# A helical minibinder against a bacterial ParB/Sulfiredoxin domain-containing protein

A phenylalanine lies at the heart of the binding site on this bacterial ParB/Sulfiredoxin domain-containing protein, on a hydrophobic helical surface bordered by charged side chains.

Target sequence: MAKAKFHKSQRVFVKPVGTWAYVEAVVPKWVKGCEEPIKIAYDCGMGREFSQEELEEESIASHIHPANGGGGTWRILRGHNRWKSAEQCGHHPHPGTHPMVVTTERDWGGWRVPGAEYDLDPYRIEHQAQVIVRAPIFMKLIEEFLQHAEQEPEDLSDDLTKLAQIARRVISEVTD

Starting binder sequence: SRRLRRFLIHARIMRQLRHEFSPFPDLIADENDTDTPVDPDEAGHGGNPVFRAFYEIFNVFLRLFRALRRSVRRYLAQ

Predicted complex (target, then binder):
Amino acid sequence: MAKAKFHKSQRVFVKPVGTWAYVEAVVPKWVKGCEEPIKIAYDCGMGREFSQEELEEESIASHIHPANGGGGTWRILRGHNRWKSAEQCGHHPHPGTHPMVVTTERDWGGWRVPGAEYDLDPYRIEHQAQVIVRAPIFMKLIEEFLQHAEQEPEDLSDDLTKLAQIARRVISEVTD
Amino acid sequence: SRRLRRFLIHARIMRQLRHEFSPFPDLIADENDTDTPVDPDEAGHGGNPVFRAFYEIFNVFLRLFRALRRSVRRYLAQ
């Protein structure tokens, strides 16, 4: 039947959420009459279980997701929804939790969303968190693209040339 | 070799952007090759200039991904 690919305390990338987490529990699933589980679910502290296919092991995920040198990476951490249980908010994308964008290596600080606003429009707030959390990697990529554009302008189509102009304006607005 | 170097650079940045957009599969679908931006007003941020600036950056990167994908596709079609 099914074997567990991940173990408790293993660091995994949670693809539907777009963040790193630790497996808090390995949850085998059975049907009546089977001696072995038909599938393995994983609790990553996010108010719902994830399938094996929804997780990536750290060695593969770190190759695909760029590592910042020493932990300047922003990430989404799931906070417990202290106002509503997972049962009360089953319509939420990740019931029982809300996103927090953490801007340090520690599990504190950063951008937080009030629980009442999340409850009113959870998909909007999830989208906001996904946009905000990517700011550092987008800055790195746009600087890389601008370096290419400055060194080899003949490699750029008209579209890419226009995008380089927009990108330079954006960079000037966010740098000291 | 200049064309190959350009292809490798464009493909590398495209791959990274595809990864960062993986939570938004409809935006990066192969058939979605338009420059239609994500509307911050539909995302609930129309009046907040800080969030509007974040969405402008997000939309620049979405357009960049699509333009680089077009560049990679042109190279591979040769």
């Amino acid at each position: 039947m099914a074997k567990a690919k991940f173990h408790k305390s293993q660091r995994v990338f949670v693809k539907p959420v777009g963040t790193w987490a630790y497996v808090e529990a390995v949850v085998p699933k059975w049907v009546k009459g089977c001696e072995e589980p038909i599938k393995i679910a994983y609790d990553c502290g996010m108010g719902r279980e994830f399938s094996q296919e929804e997780l990536e092991e750290e060695s593969i995920a770190s190759h695909i997701h760029p590592a910042n040198g020493g932990g300047g990476t922003w990430r989404i951490l799931r906070g417990h929804n202290r106002w509503k249980s997972a049962e009360q908010c089953g319509h939420h994308p990740h019931p029982g939790t809300h996103p927090m964008v953490v801007t340090t290596e520690r599990d504190w600080g950063g951008w937080r969303v009030p629980g009442a606003e999340y409850d009113l429009d959870p998909y909007r707030i999830e989208h906001q968190a996904q946009v905000i959390v990517r700011a550092p990697i987008f800055m790195k990529l746009i600087e890389e693209f601008l370096q290419h554009a400055e060194q080899e302008p003949e490699d750029l189509s008209d579209d890419l040339t226009k995008l380089a102009q927009i990108a330079r304006r954006v960079i000037s607005e966010v740098t000291d | 070799s200049r064309r190959l170097r350009r292809f490798l650079i464009h493909a590398r940045i495209m791959r990274q952007l595809r990864h960062e957009f993986s939570p938004f599969p409809d935006l990066i679908a192969d058939e979605n090759d338009t420059d239609t931006p994500v509307d911050p007003d539909e995302a609930g941020h129309g009046g907040n200039p800080v969030f509007r600036a974040f969405y402008e950056i997000f939309n620049v990167f979405l357009r960049l991904f699509r333009a680089l994908r077009r560049s990679v596709r042109r190279y591979l079609a040769q």

That phenylalanine, target F138, meets L17, E20 and F21 from the binder's first helix and F58 and F61 from its second. The first helix also reaches an acidic patch formed by target E152, E154 and D155.

All structures and shifts in affinity described here come from calculation, not experiment. Each trial compares a variant with the incumbent, the best design so far, beginning with the starting binder.

## Trial 1: L17→F and F58→L

Predicted affinity is lower with L17→F and F58→L. In the incumbent, both residues rest against target F138, and L17 also touches L141. The variant cannot be placed reliably on the target, so its contacts are unknown. A ring at position 17 may crowd the interface, but this trial alone cannot separate the substitutions.

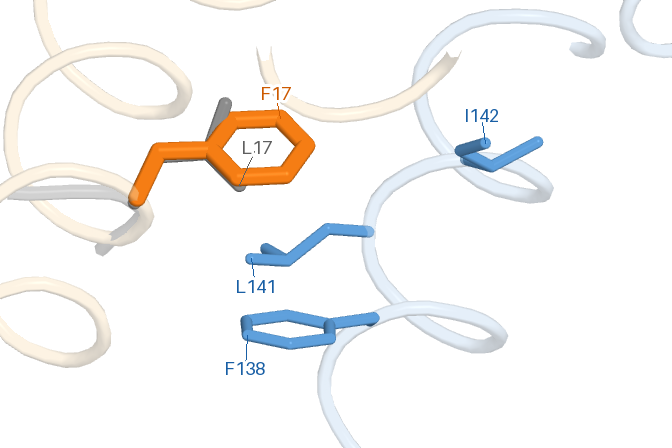
L17→F beside target F138, L141 and I142, with the old side chain gray, the new one orange and target residues blue. The close-ups each come from a single predicted structure, whose polar contacts are dashed; the description keeps to bonds found in a majority of the models.

## Trial 2: E20→R

The charge reversal E20→R leaves predicted affinity about the same. The glutamate forms a salt bridge and a backbone hydrogen bond with target R134 and lies against I137 and F138. Arginine keeps all but the salt bridge, while binder R2 loses its own bridge to target D155. A negative charge at position 20 thus appears dispensable.

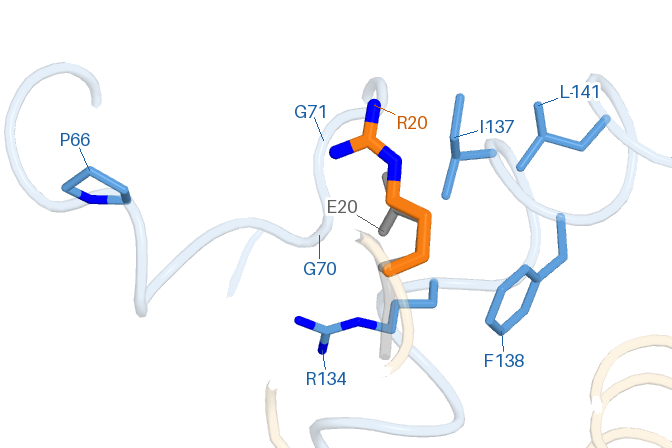
E20→R among target R134, I137, F138 and L141.

## Trial 3: F54→L and F58→N

The calculation is indifferent to F54→L with F58→N, both in the second helix. Position 54 shifts from target A135 to I132, and position 58 keeps V131 but lets go of F138. Elsewhere, binder Y55 loses target V131, and binder A43 gains a backbone hydrogen bond to target R124. These gains and losses may offset one another.

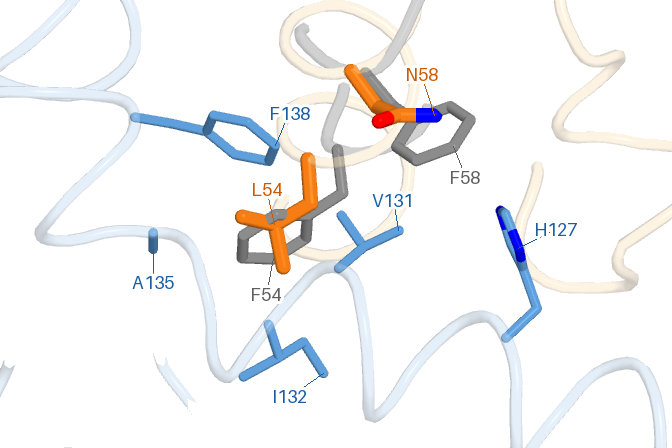
F54→L and F58→N with target H127, V131, I132, A135 and F138.

## Trial 4: F61→Y and L68→S

Together, F61→Y and L68→S are expected to reduce affinity. Binder F61 ordinarily contacts target F138 and I142, and L68, farther along the second helix, meets target L160. No dependable model of the new complex emerges. Each substitution brings a hydroxyl to a nonpolar contact, where shedding water is costly, so either could be responsible.

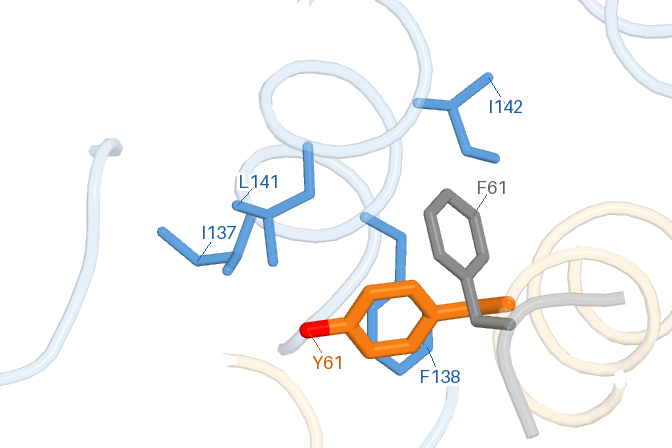
F61→Y near target I137, F138, L141 and I142.

## Trial 5: E20→L

E20→L is disfavored by the calculation. The variant's binding geometry is uncertain, leaving the fate of the contacts with target R134, I137 and F138 unknown. Since arginine is tolerated, loss of the salt bridge is an unlikely explanation. The position may instead need a flexible chain whose stem covers nonpolar surface while its tip stays hydrated.

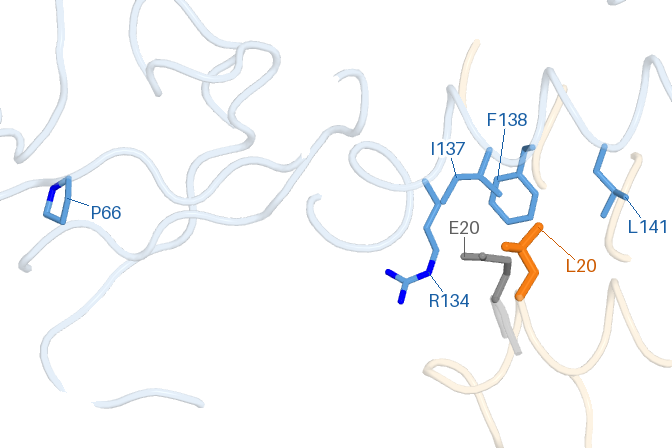
E20→L alongside target R134, I137 and F138.

## Trial 6: I9→E

With I9→E, predicted affinity is essentially unchanged. This first-helix isoleucine leans on target H148, and glutamate does likewise. Its methylene groups presumably stand in for the hydrocarbon surface of isoleucine.

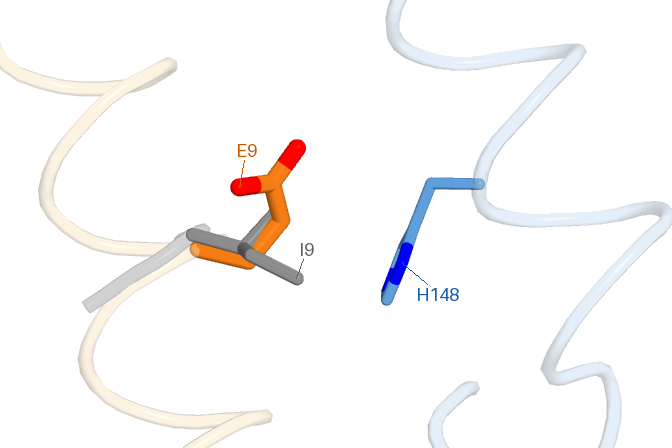
I9→E next to target H148.

## Trial 7: F58→L

On its own, F58→L is neither favored nor disfavored. Leucine retains target V131 but no longer reaches F138, and binder Y55 again loses its contact with V131. The ring at position 58 seems optional, which suggests that the loss in trial 1 arises from L17→F, alone or in combination.

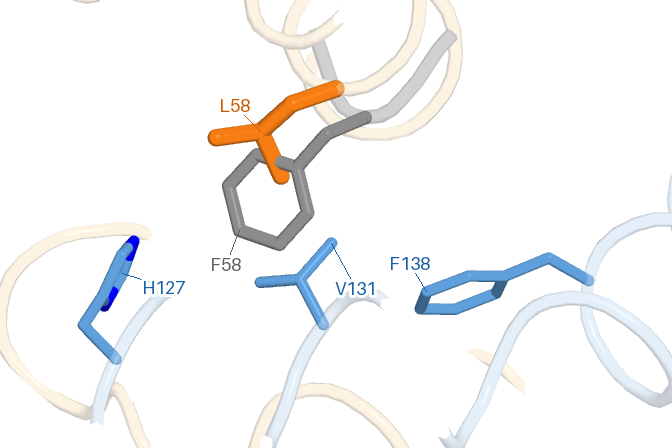
F58→L with target H127, V131 and F138.

## Trial 8: H19→Q

H19→Q is expected to have little effect on affinity. Neither side chain at this first-helix position engages the target persistently. Binder F58 loses touch with target F138, a contact that once more appears expendable. The starting binder remains the incumbent.

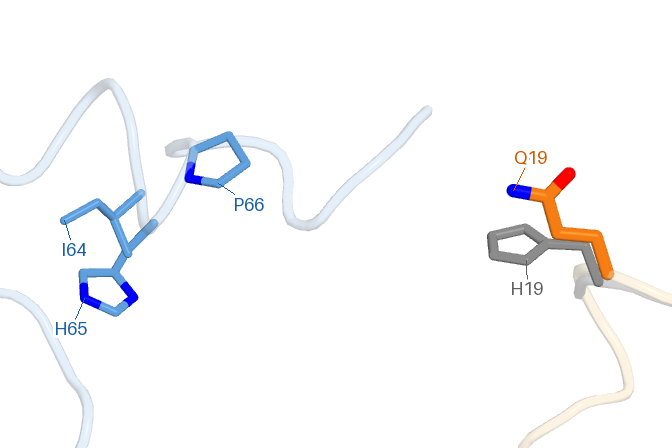
H19→Q shown with target I64, H65 and P66.

## Trial 9: R6→T and Q16→R

R6→T and Q16→R, both in the first helix, give a much higher predicted affinity. Where R6 simply rests on target D155, threonine adds a hydrogen bond, and binder R2 now also packs against that aspartate. At position 16, arginine preserves the contact that glutamine makes with target L141.

A short hydroxyl-bearing side chain may anchor the helix to the acidic patch, while arginine offers the leucine a long aliphatic stem. The gain cannot be assigned to either alone, and both pass into the new incumbent.

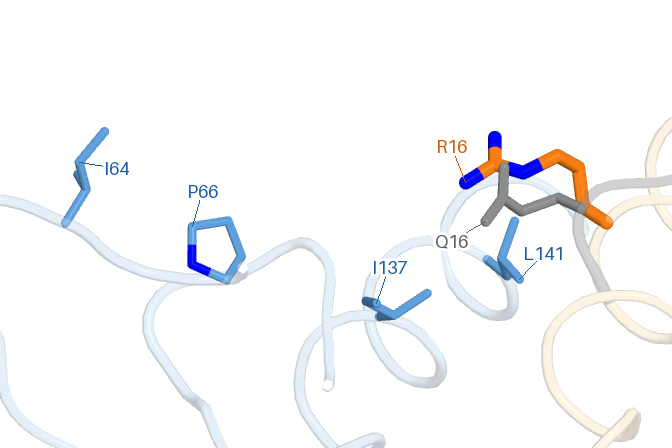
Q16→R near target I64, P66, I137 and L141.

## Trial 10: E20→F

The calculation strongly disfavors E20→F. In place of the glutamate's contacts with target R134, I137 and F138, it finds no well-defined bound arrangement. Like leucine, phenylalanine is bulky and lacks a polar tip, which supports the inference that this position prefers a flexible, charged side chain.

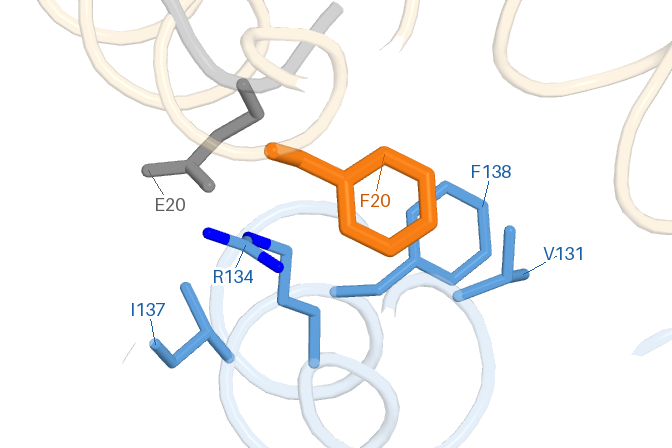
E20→F among target V131, R134, I137 and F138.

## Trial 11: I9→S

Predicted affinity is lower after I9→S. Serine only grazes target H148, and binder R5 loses its salt bridge to target E152. Given the earlier tolerance of glutamate, reach probably matters more here than hydrophobicity, with serine too short to cover the histidine ring.

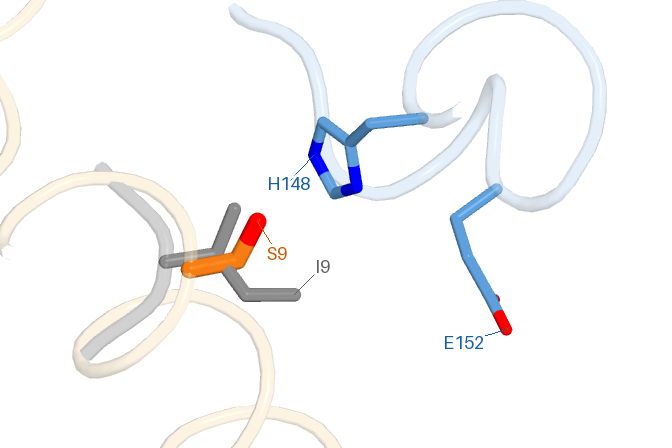
I9→S beside target H148 and E152.

## Trial 12: R70→I

R70→I makes no appreciable difference to predicted affinity. The arginine, late in the second helix, pairs with target D159, whereas isoleucine finds no lasting partner. Peripheral salt bridges often contribute little because water competes for both charges, and that may apply here. The incumbent keeps R70.

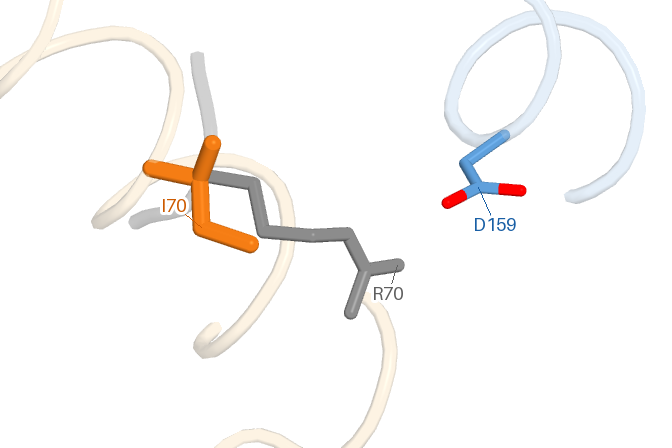
R70→I with target D159.

## Trial 13: R16→P

R16→P is expected to reduce affinity sharply. Arginine lies against target L141, but the proline variant has no trustworthy placement. Proline lacks the amide hydrogen needed for helical hydrogen bonding, so it probably distorts the first helix just beside binder L17 and E20.

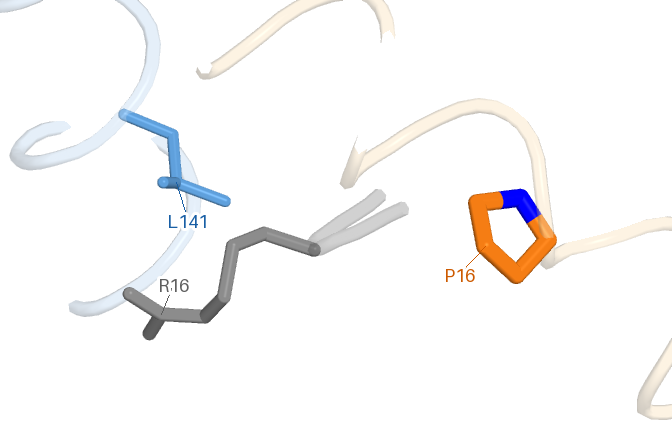
R16→P near target L141, with the variant superimposed on the earlier design's pose.

## Trial 14: I13→L

I13→L is favored by the calculation and joins the incumbent. Isoleucine contacts target E144 and F145, whereas leucine contacts only F145, so the contacts alone do not explain the gain. Leucine, being unbranched at its β carbon, may suit the first helix better or fit the aromatic ring more comfortably.

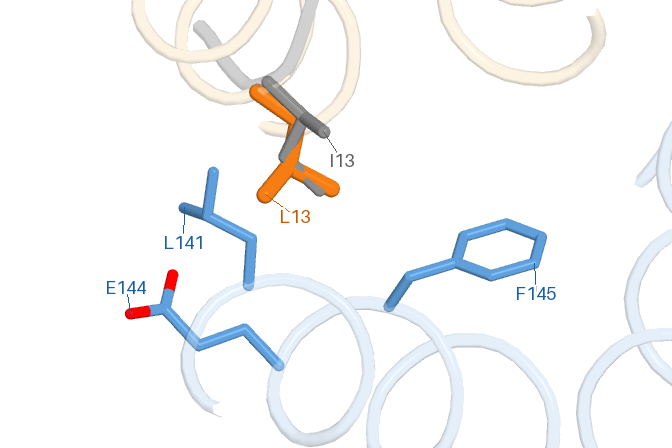
I13→L alongside target L141, E144 and F145.

## Trial 15: F51→L and F61→A

The pair F51→L and F61→A is expected to enhance affinity greatly. Leucine at position 51 keeps target I132 and adds Q128. Alanine at 61 keeps target F138 but gives up L141 and I142. Binder V50 now reaches target E58 and I60, and binder F54 also meets I60, although the salt bridge from binder R12 to target E144 disappears.

Smaller side chains may let the second helix settle against more of the target, but neither substitution is tested alone. The variant becomes the incumbent.

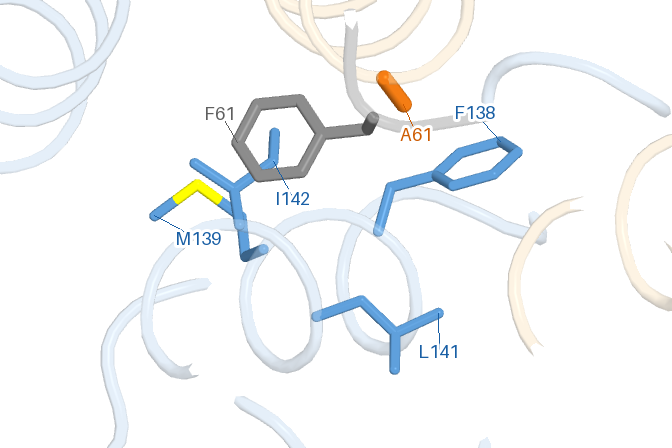
F61→A with target F138, M139, L141 and I142.

## Trial 16: V50→N

Predicted affinity holds steady with V50→N. At the start of the second helix, asparagine keeps valine's contacts with target E58 and I60 and adds W111, while binder I57 picks up target F138. The added contacts bring no computed advantage, and the incumbent retains valine.

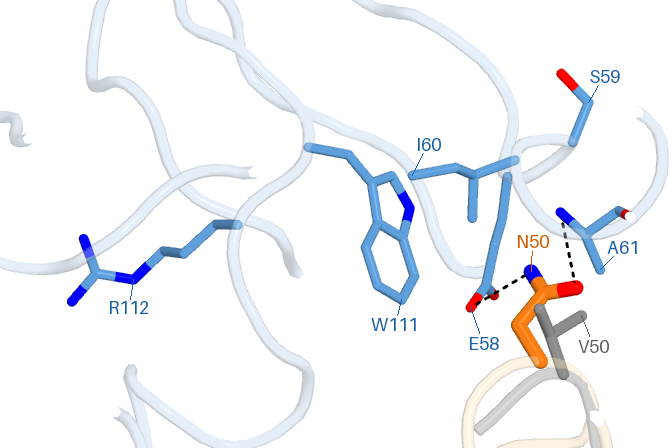
V50→N near target E58, I60 and W111.

## The resulting design

The best design of the series carries R6→T, I13→L, Q16→R, F51→L and F61→A. Its interface is modelled with confidence, and its predicted affinity is far higher than that of the starting binder.

Final binder sequence: SRRLRTFLIHARLMRRLRHEFSPFPDLIADENDTDTPVDPDEAGHGGNPVLRAFYEIFNVALRLFRALRRSVRRYLAQ

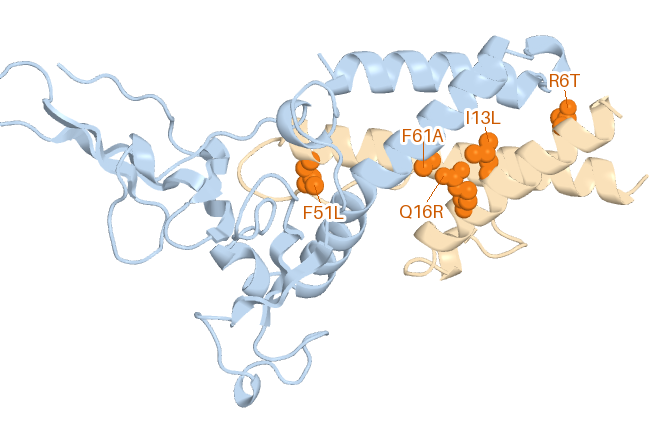
The whole final complex, with the target pale blue, the binder pale orange and side chains that differ from the start as orange spheres.

## What the target asks of a binder

The predictions favor a hydrophobic core of well-fitted side chains. Binder L17, F21, F58 and A61 surround target F138, and binder L13 and L64 meet target F145. Larger is not always better: leucine at 51 with alanine at 61 is preferred to phenylalanine at both, and position 58 tolerates smaller residues in the starting binder.

Around this core, the calculation favors threonine at 6, hydrogen-bonded to target D155, together with arginine at 16, which in the final model covers target L141 and forms a salt bridge with E144. Position 9 appears to need enough length to reach target H148, and position 20 a flexible chain with a charged tip of either sign. Positions 19, 50 and 70 accept the alternatives tried.

The predictions argue against leucine or phenylalanine at 20, serine at 9 and proline at 16. Phenylalanine at 17, tyrosine at 61 and serine at 68 are also suspect, although each is seen only as part of a pair.